The target was elongation factor Tu from Oxalobacteraceae, or possibly a single domain of it. The site comprised several strands and their neighbouring loops, with aromatic, aliphatic and charged side chains close together.

Target sequence: MDLESMHNIVADITFSDDVPEPKVKGVRSGYAPHHKFSEVDWLASGFHEYQDEILHFPGETIEAKIRFVSWEHLRDFVKPGVSFEVRELHRVVGTGLVKEVSG

Starting nanobody (VHH) sequence: QVQLQESGGGLVQPGGSLRLSCIASGRTSSIFIIGWFRQVPGKERTFVSGIFLEDDATYYVNSVKGRFTISRDRAKNTVYLQMNSLKPEDTAVYYCAALTEYSGYWYWGQGTQVTVSS

A model of the two together, with the target as the first chain:
């Protein structure tokens, strides 16, 4: 069993190269940052699966399947076309754009 | 805080099997995913497999699909990684890791060495 049937959204993720501590060592599947949606007043942790097993670096836009902690409390605010920040605690490291909502 | 303790590593021949165990303690009711990373000296830790505690859904990276199986014993707060058909490329330190509802960072065990060599 994999995340394909268990993810909550598919999103395009862009990691910023114009922030104080960009993700210069790269990310790959298993990355589990916080996500900030503008209409939600808490940070949502989520697990990222990318389509491949290589490192991805700032400046790339990558499609991710994401499964969120406490999805039932988040789902009403998340629709295709909604943007969010990718964060490590309070530090913004990227942005995302929701493409699909699966569950 | 969550504490994790791995066991079950060792030396095996190619084609052999090992079963890793990870016992979780502390605030375990907040764990969202628990799983395994592995690390070769001089490289970063890479995700191997995980299990989501809400529904026991599992995830495997492609290089281990069909060979490794993650499972858990809810009563013992223990997660297992059954590793079959081991290859020299599986040689690494294996870390149990947990992500809680409250953090964006993994909590880590101390690691257990797995060596696959003839």

All structures and outcomes were computed, and none was checked by experiment. Numbering is sequential along each chain and follows no antibody scheme. Each candidate carried replacements in the template, the best nanobody up to that point.

The first candidate had tyrosine in place of Phe32 and phenylalanine in place of Ile33 in CDR1, with leucine in place of Thr100 in CDR3. Phe32 had lain against target Arg67, Phe68 and Val69, and Ile33 against target Phe47; Thr100 had no stable partner. Predicted binding was greatly reduced. No reliable binding arrangement emerged, so the cause could not be located.

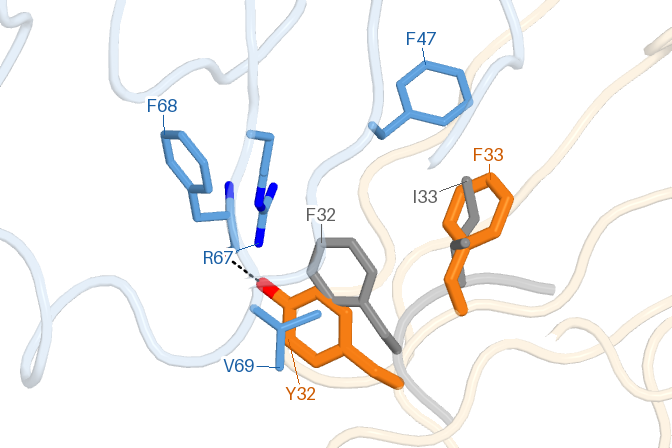
Tyrosine in place of Phe32 and phenylalanine in place of Ile33 near target Phe47 and Val69, with old side chains gray, new ones orange and target residues blue. These views use one predicted model apiece and draw its polar contacts as dashes; the text follows the consensus of the predictions, so the two can differ.

Aspartate in place of Phe52 (CDR2) was combined with histidine in place of Ser103 and leucine in place of Gly104 (CDR3). Phe52 had contacted target Leu3, Phe47 and Arg67, while the Ser103 and Gly104 backbones had hydrogen-bonded to target Ser45 and His34, respectively. The candidate strongly underperformed in silico and could not be placed with confidence. Burying a charge beside nonpolar groups may have contributed.

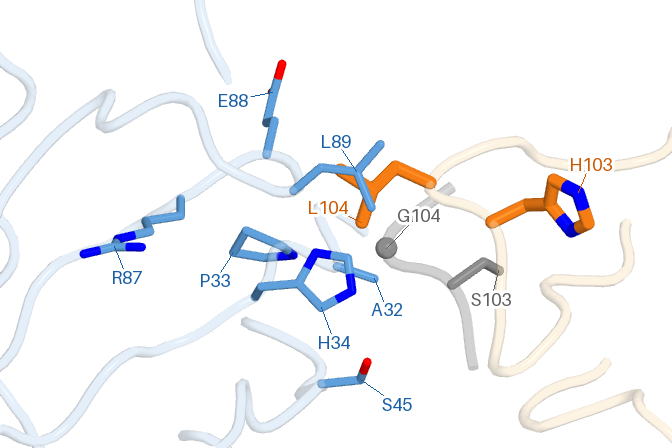
Leucine in place of Gly104 and histidine in place of Ser103, near target His34 and Ser45.

Next came tryptophan in place of Phe52, beside target Leu3, Phe47 and Arg67, and tyrosine in place of Trp106 (CDR3), beside target Ala32 and Phe47. Predicted binding was improved, and this became the template. Trp52 retained target Phe47 and Arg67, while Tyr106 retained target Ala32 and hydrogen-bonded to the target Gly30 backbone. Either the broader ring or the new hydroxyl could have helped.

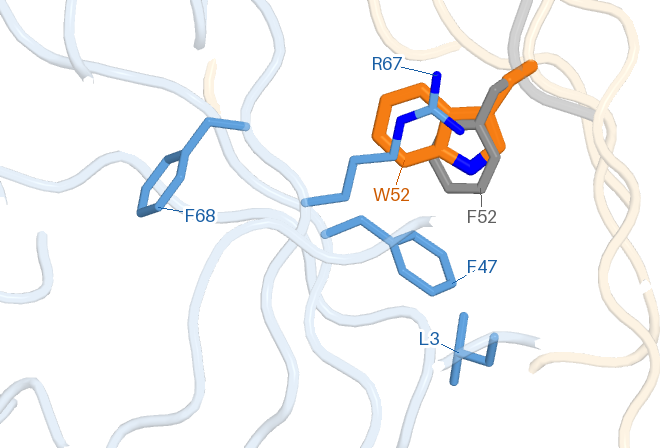
Tryptophan in place of Phe52, near target Leu3, Phe47 and Arg67.

Isoleucine in place of Phe32 and arginine in place of Tyr59 (CDR2) altered residues resting on target Val69 and Phe47, respectively. The pair was predicted to be severely damaging. Ile32 still met target Val69 and Arg59 formed a salt bridge with target Glu49, suggesting that an added charge pair could not compensate for the lost rings.

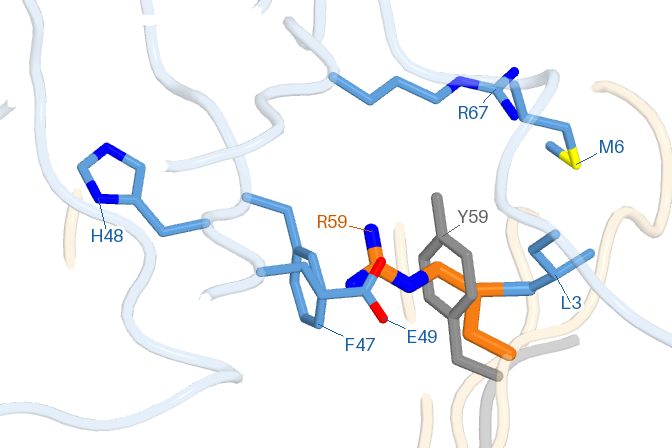
Arginine in place of Tyr59, near target Phe47 and Glu49.

Another candidate carried serine in place of Trp52, which had covered target Phe47 and Arg67, and valine in place of Thr58, which lacked a steady contact. It was predicted to bind more weakly. Ser52 hydrogen-bonded to target Arg67, and Val58 reached target Leu3 and the Ser5 backbone, but these gains probably fell short of the lost aromatic packing.

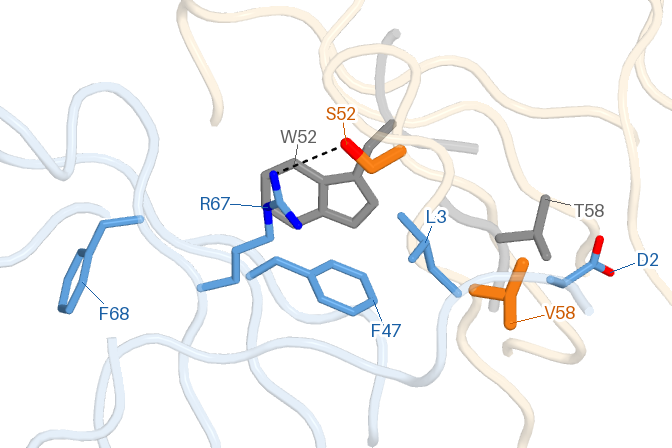
Valine in place of Thr58 and serine in place of Trp52, near target Leu3, Phe47 and Arg67.

Leucine in place of Tyr59 accompanied glutamate in place of Leu99 (CDR3); the old residues had touched target Phe47 and Ala32, respectively. The combination was expected to reduce affinity sharply, and its position on the target was uncertain. A carboxylate may have been poorly suited to the nonpolar alanine contact.

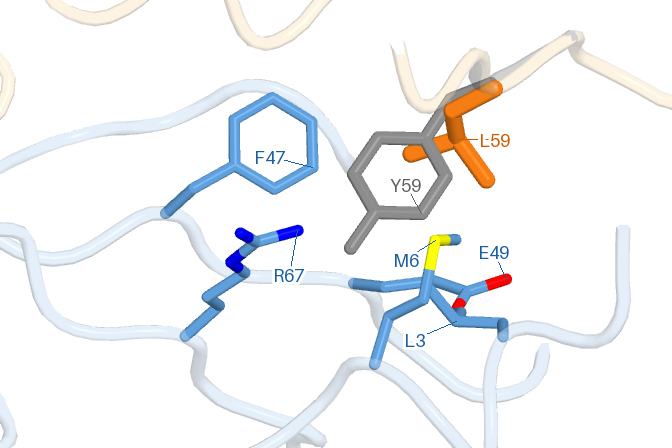
Leucine in place of Tyr59, overlaid on the template's pose near target Phe47 and Glu49.

Tyrosine in place of Phe32, a neighbour of target Val69, was paired with tryptophan in place of Ala57 (CDR2), which had grazed target Arg67. This candidate underperformed in silico. Tyr32 kept its contact and Trp57 met target Met6 and Arg67, but binder Glu54 lost its salt bridge to that arginine, perhaps through crowding by the indole.

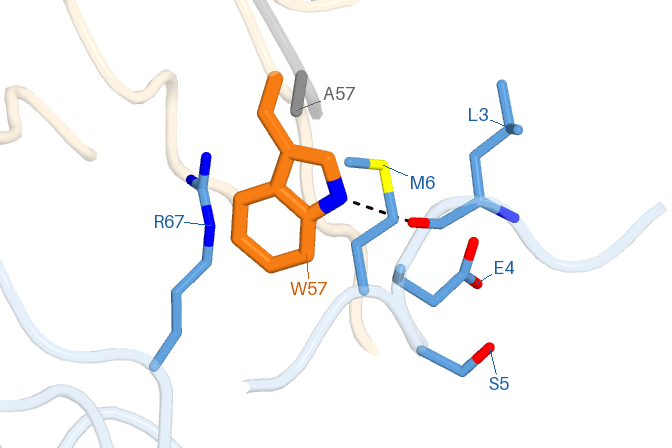
Tryptophan in place of Ala57, near target Met6 and Arg67.

Glutamine in place of Glu54 (CDR2) came with methionine in place of Leu99 and arginine in place of Tyr102 (CDR3). The originals had supplied, in order, a salt bridge to target Arg67, packing against target Ala32 and a backbone hydrogen bond to target His34. Predicted binding was reduced. Met99 spanned target Ala32 and Ser45, but Gln54 only brushed the arginine and Arg102 found no lasting partner, so lost polar interactions were a plausible cause.

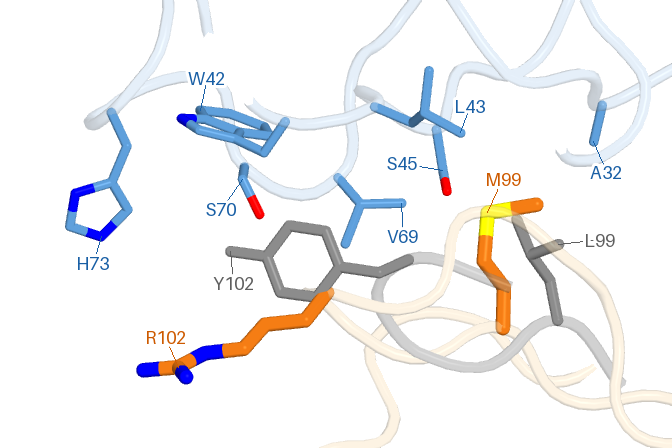
Methionine in place of Leu99 and arginine in place of Tyr102, near target Ala32 and Ser45.

With glutamine in place of Phe32 and threonine in place of Asp55 (CDR2), the contacts concerned were packing against target Val69 and a salt bridge to target Arg67. Much weaker binding was predicted, without a dependable model of the complex. Loss of the ring, the charge or both may have been responsible.

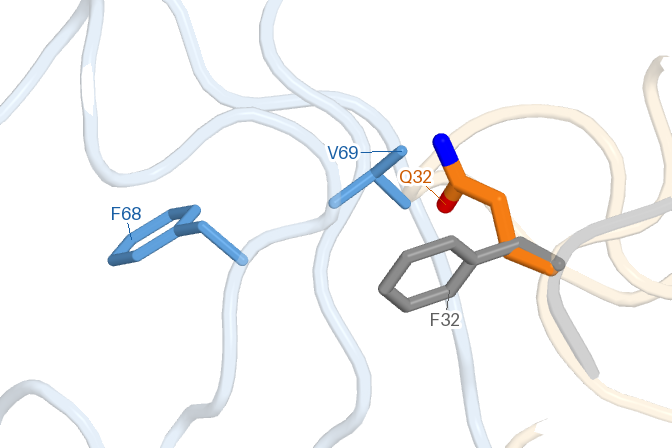
Glutamine in place of Phe32, overlaid on the template's pose near target Phe68 and Val69.

The next candidate had leucine in place of Ile33, phenylalanine in place of Trp52 and valine in place of Ala57. Ile33 and Trp52 had shared target Phe47; Trp52 and, marginally, Ala57 had touched target Arg67. It outperformed the template in silico and succeeded it. Leu33 and Phe52 kept those contacts, Phe52 regained target Leu3, and Val57 reached target Met6. Better nonpolar coverage of the target's N-terminal loop may have helped, although no replacement was isolated.

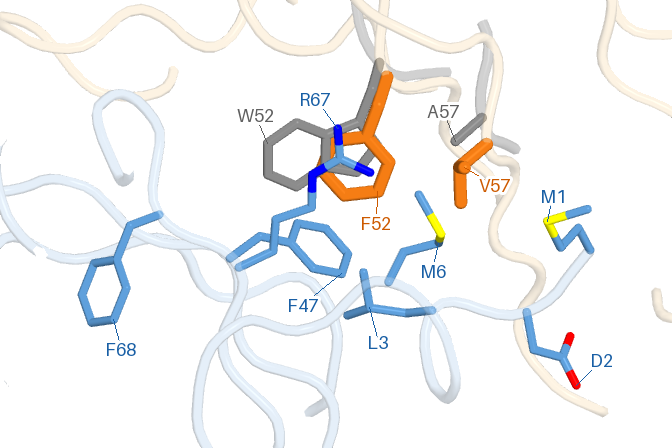
Phenylalanine in place of Trp52 and valine in place of Ala57, near target Leu3, Met6 and Phe47.

Arginine in place of Leu33, glycine in place of Asp55 and aspartate in place of Tyr102 followed. Leu33 had adjoined target Phe47, Asp55 had paired with target Arg67, and Tyr102 had skimmed target His34 and Leu89. The set was predicted to be highly damaging and gave no credible complex. Charge beside the target's phenyl ring and removal of the salt bridge were both possible causes.

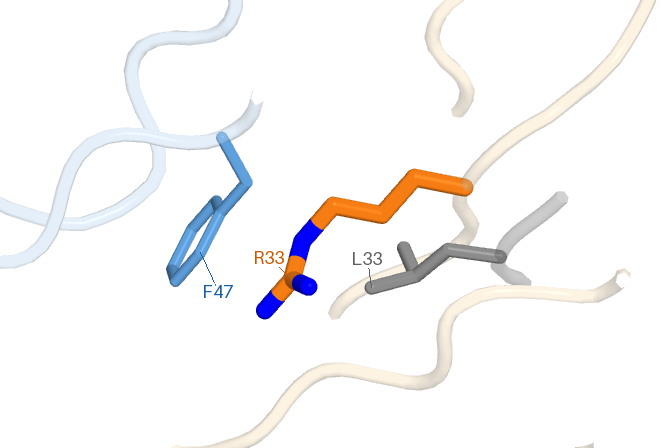
Arginine in place of Leu33, near target Phe47.

Histidine in place of Phe32 was tested with asparagine in place of Glu101 (CDR3). Phe32 had contacted target Arg67, Phe68 and Val69, while Glu101 had hydrogen-bonded to target Ser45 and Ser70 and leaned on Val69. Predicted binding fell steeply. His32 kept only target Val69, which Asn101 scarcely reached, suggesting a combined cost in packing and hydrogen bonding.

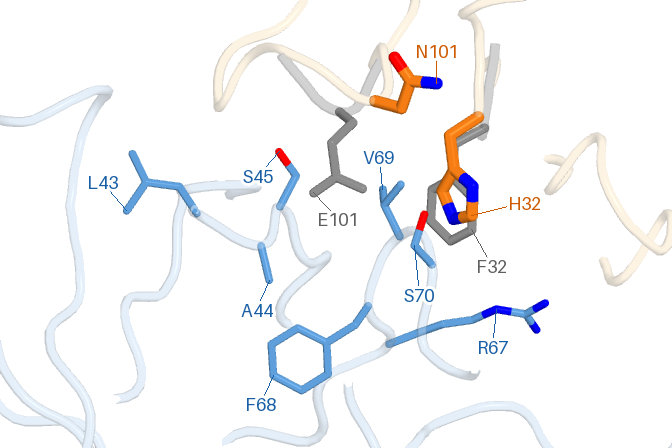
Asparagine in place of Glu101 and histidine in place of Phe32, near target Ser45, Val69 and Ser70.

Phenylalanine in place of Leu33 and proline in place of Asp55 changed partners of target Phe47 and Arg67, respectively. The candidate was predicted to bind far more weakly. Phe33 kept its contact, but Pro55 made no salt bridge and the nanobody shifted, possibly because of the added bulk or proline's constraint on CDR2.

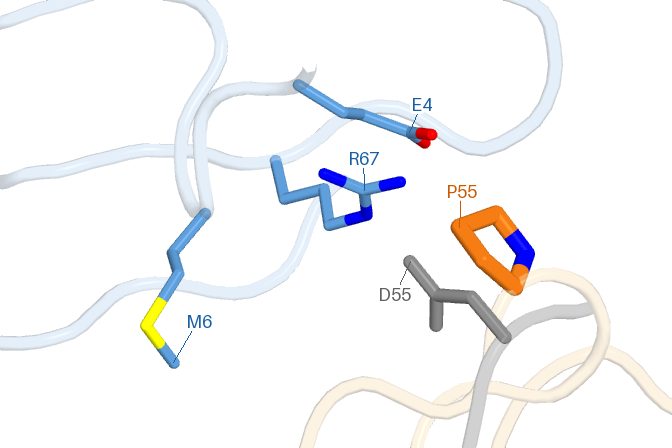
Proline in place of Asp55, near target Glu4, Met6 and Arg67.

Aspartate in place of Phe52 was then joined by leucine in place of Glu101. Phe52 had engaged target Leu3, Phe47 and Arg67, and Glu101 target Ser45, Val69 and Ser70. A large reduction in affinity was expected. The binding geometry was unresolved, but exchanging a ring for a charge and a hydrogen-bonding side chain for a hydrocarbon plausibly mismatched both patches.

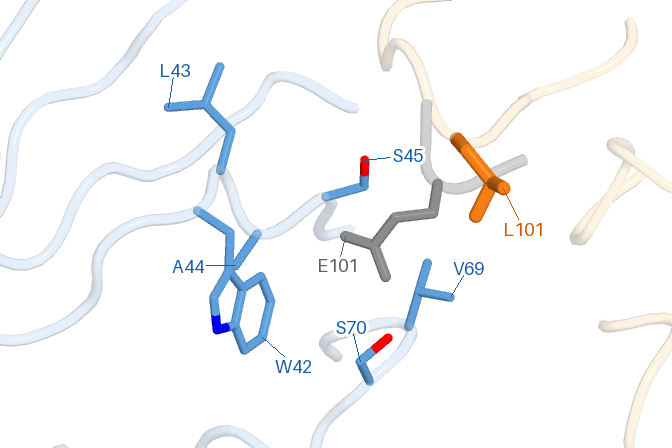
Leucine in place of Glu101, near target Ser45, Val69 and Ser70.

A further candidate had leucine in place of Phe32 and phenylalanine in place of Tyr59. Phe32 had spanned target Arg67 to Val69; Tyr59 had hydrogen-bonded to target Ser29 and touched target Phe47 and Glu49. It underperformed in silico by a wide margin. Leu32 held only target Val69, and Phe59 met target Leu3 and Phe47 without a hydrogen bond. The missing ring at 32 or hydroxyl at 59 could have accounted for this.

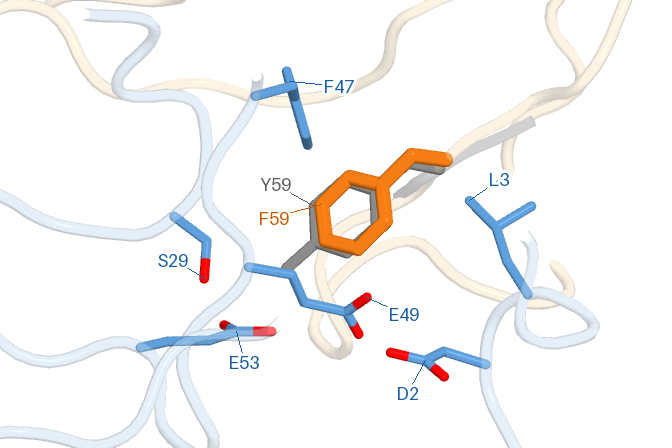
Phenylalanine in place of Tyr59, near target Ser29, Phe47 and Glu49.

Tryptophan in place of Phe52, which had faced target Leu3, Phe47 and Arg67, was combined with proline in place of Gly104, by then without a stable contact. Predicted binding was greatly improved, making this the template. Trp52 covered target Phe47, Arg67, Phe68 and Val69, while Pro104 nestled against target Pro33, Glu88 and Leu89. Wider packing and a stiffer CDR3 were likely contributors, though their shares could not be separated.

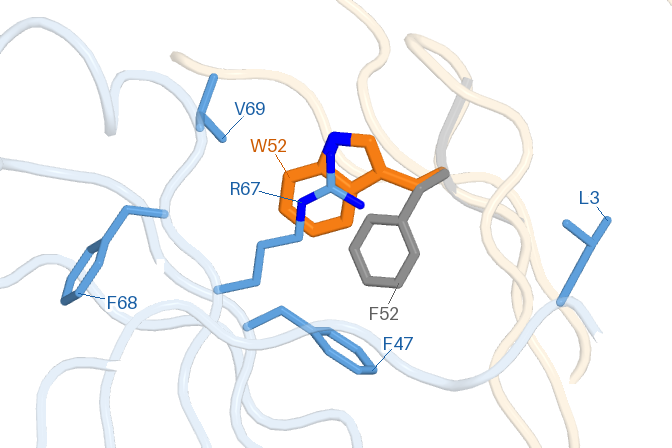
Tryptophan in place of Phe52, near target Phe47, Arg67, Phe68 and Val69.

Isoleucine in place of Thr58 came with leucine in place of Tyr59. The old residues had hydrogen-bonded to the target backbone at Leu3 and Met6, respectively, and Tyr59 had also touched target Ser5, Phe47 and Glu49. Weaker binding was predicted. Ile58 had no steady partner and Leu59 retained only target Phe47, consistent with a cost for removing the hydroxyls.

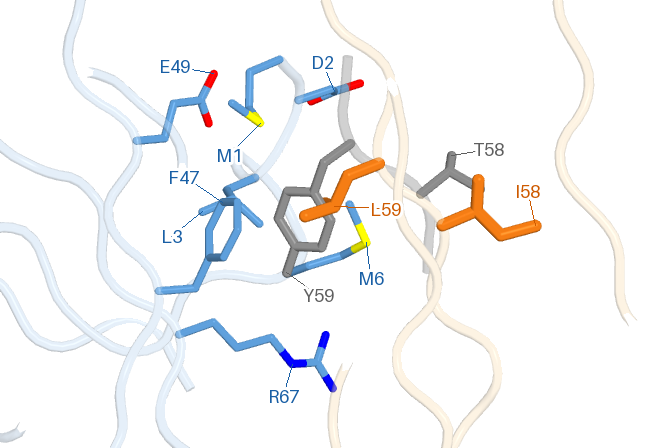
Leucine in place of Tyr59 and isoleucine in place of Thr58, near target Leu3, Met6 and Phe47.

The best design was the template that introduced Pro104, predicted to bind far more tightly than the starting nanobody. It differed from the start by Leu33, Trp52, Val57, Pro104 and Tyr106.

Final sequence: QVQLQESGGGLVQPGGSLRLSCIASGRTSSIFLIGWFRQVPGKERTFVSGIWLEDDVTYYVNSVKGRFTISRDRAKNTVYLQMNSLKPEDTAVYYCAALTEYSPYYYWGQGTQVTVSS

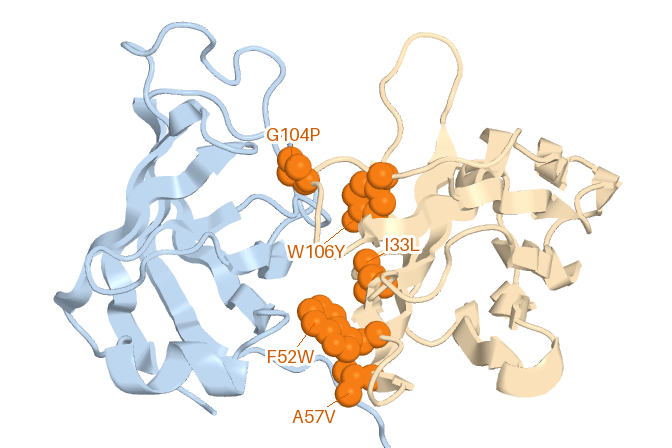
The final complex, with the target pale blue, the binder pale orange and side chains that differ from the start as orange spheres.

Overall, the predictions favored aromatic cover over target Phe47 and Arg67 to Val69, supplied by binder Phe32, Tyr59 and tryptophan or phenylalanine at 52, with an aliphatic residue at 33. They also favored acidic binder residues at 54 and 55 to pair with target Arg67, and a compact Val57 and the hydroxyls of Thr58 and Tyr59 along the target's N-terminal loop. In CDR3, the preferred arrangement put Leu99 against target Ala32, Glu101 by target Ser45, Pro104 against target Pro33, Glu88 and Leu89, and Tyr106 at the target Gly30 backbone.

Because replacements always came in groups, these preferences remained inferences. The changes to avoid, according to the predictions, were replacing binder Phe32, Tyr59 or Glu101, removing the ring at 52, neutralizing 54 or 55, and introducing charge at the nonpolar contacts made by 33, 52 and 99.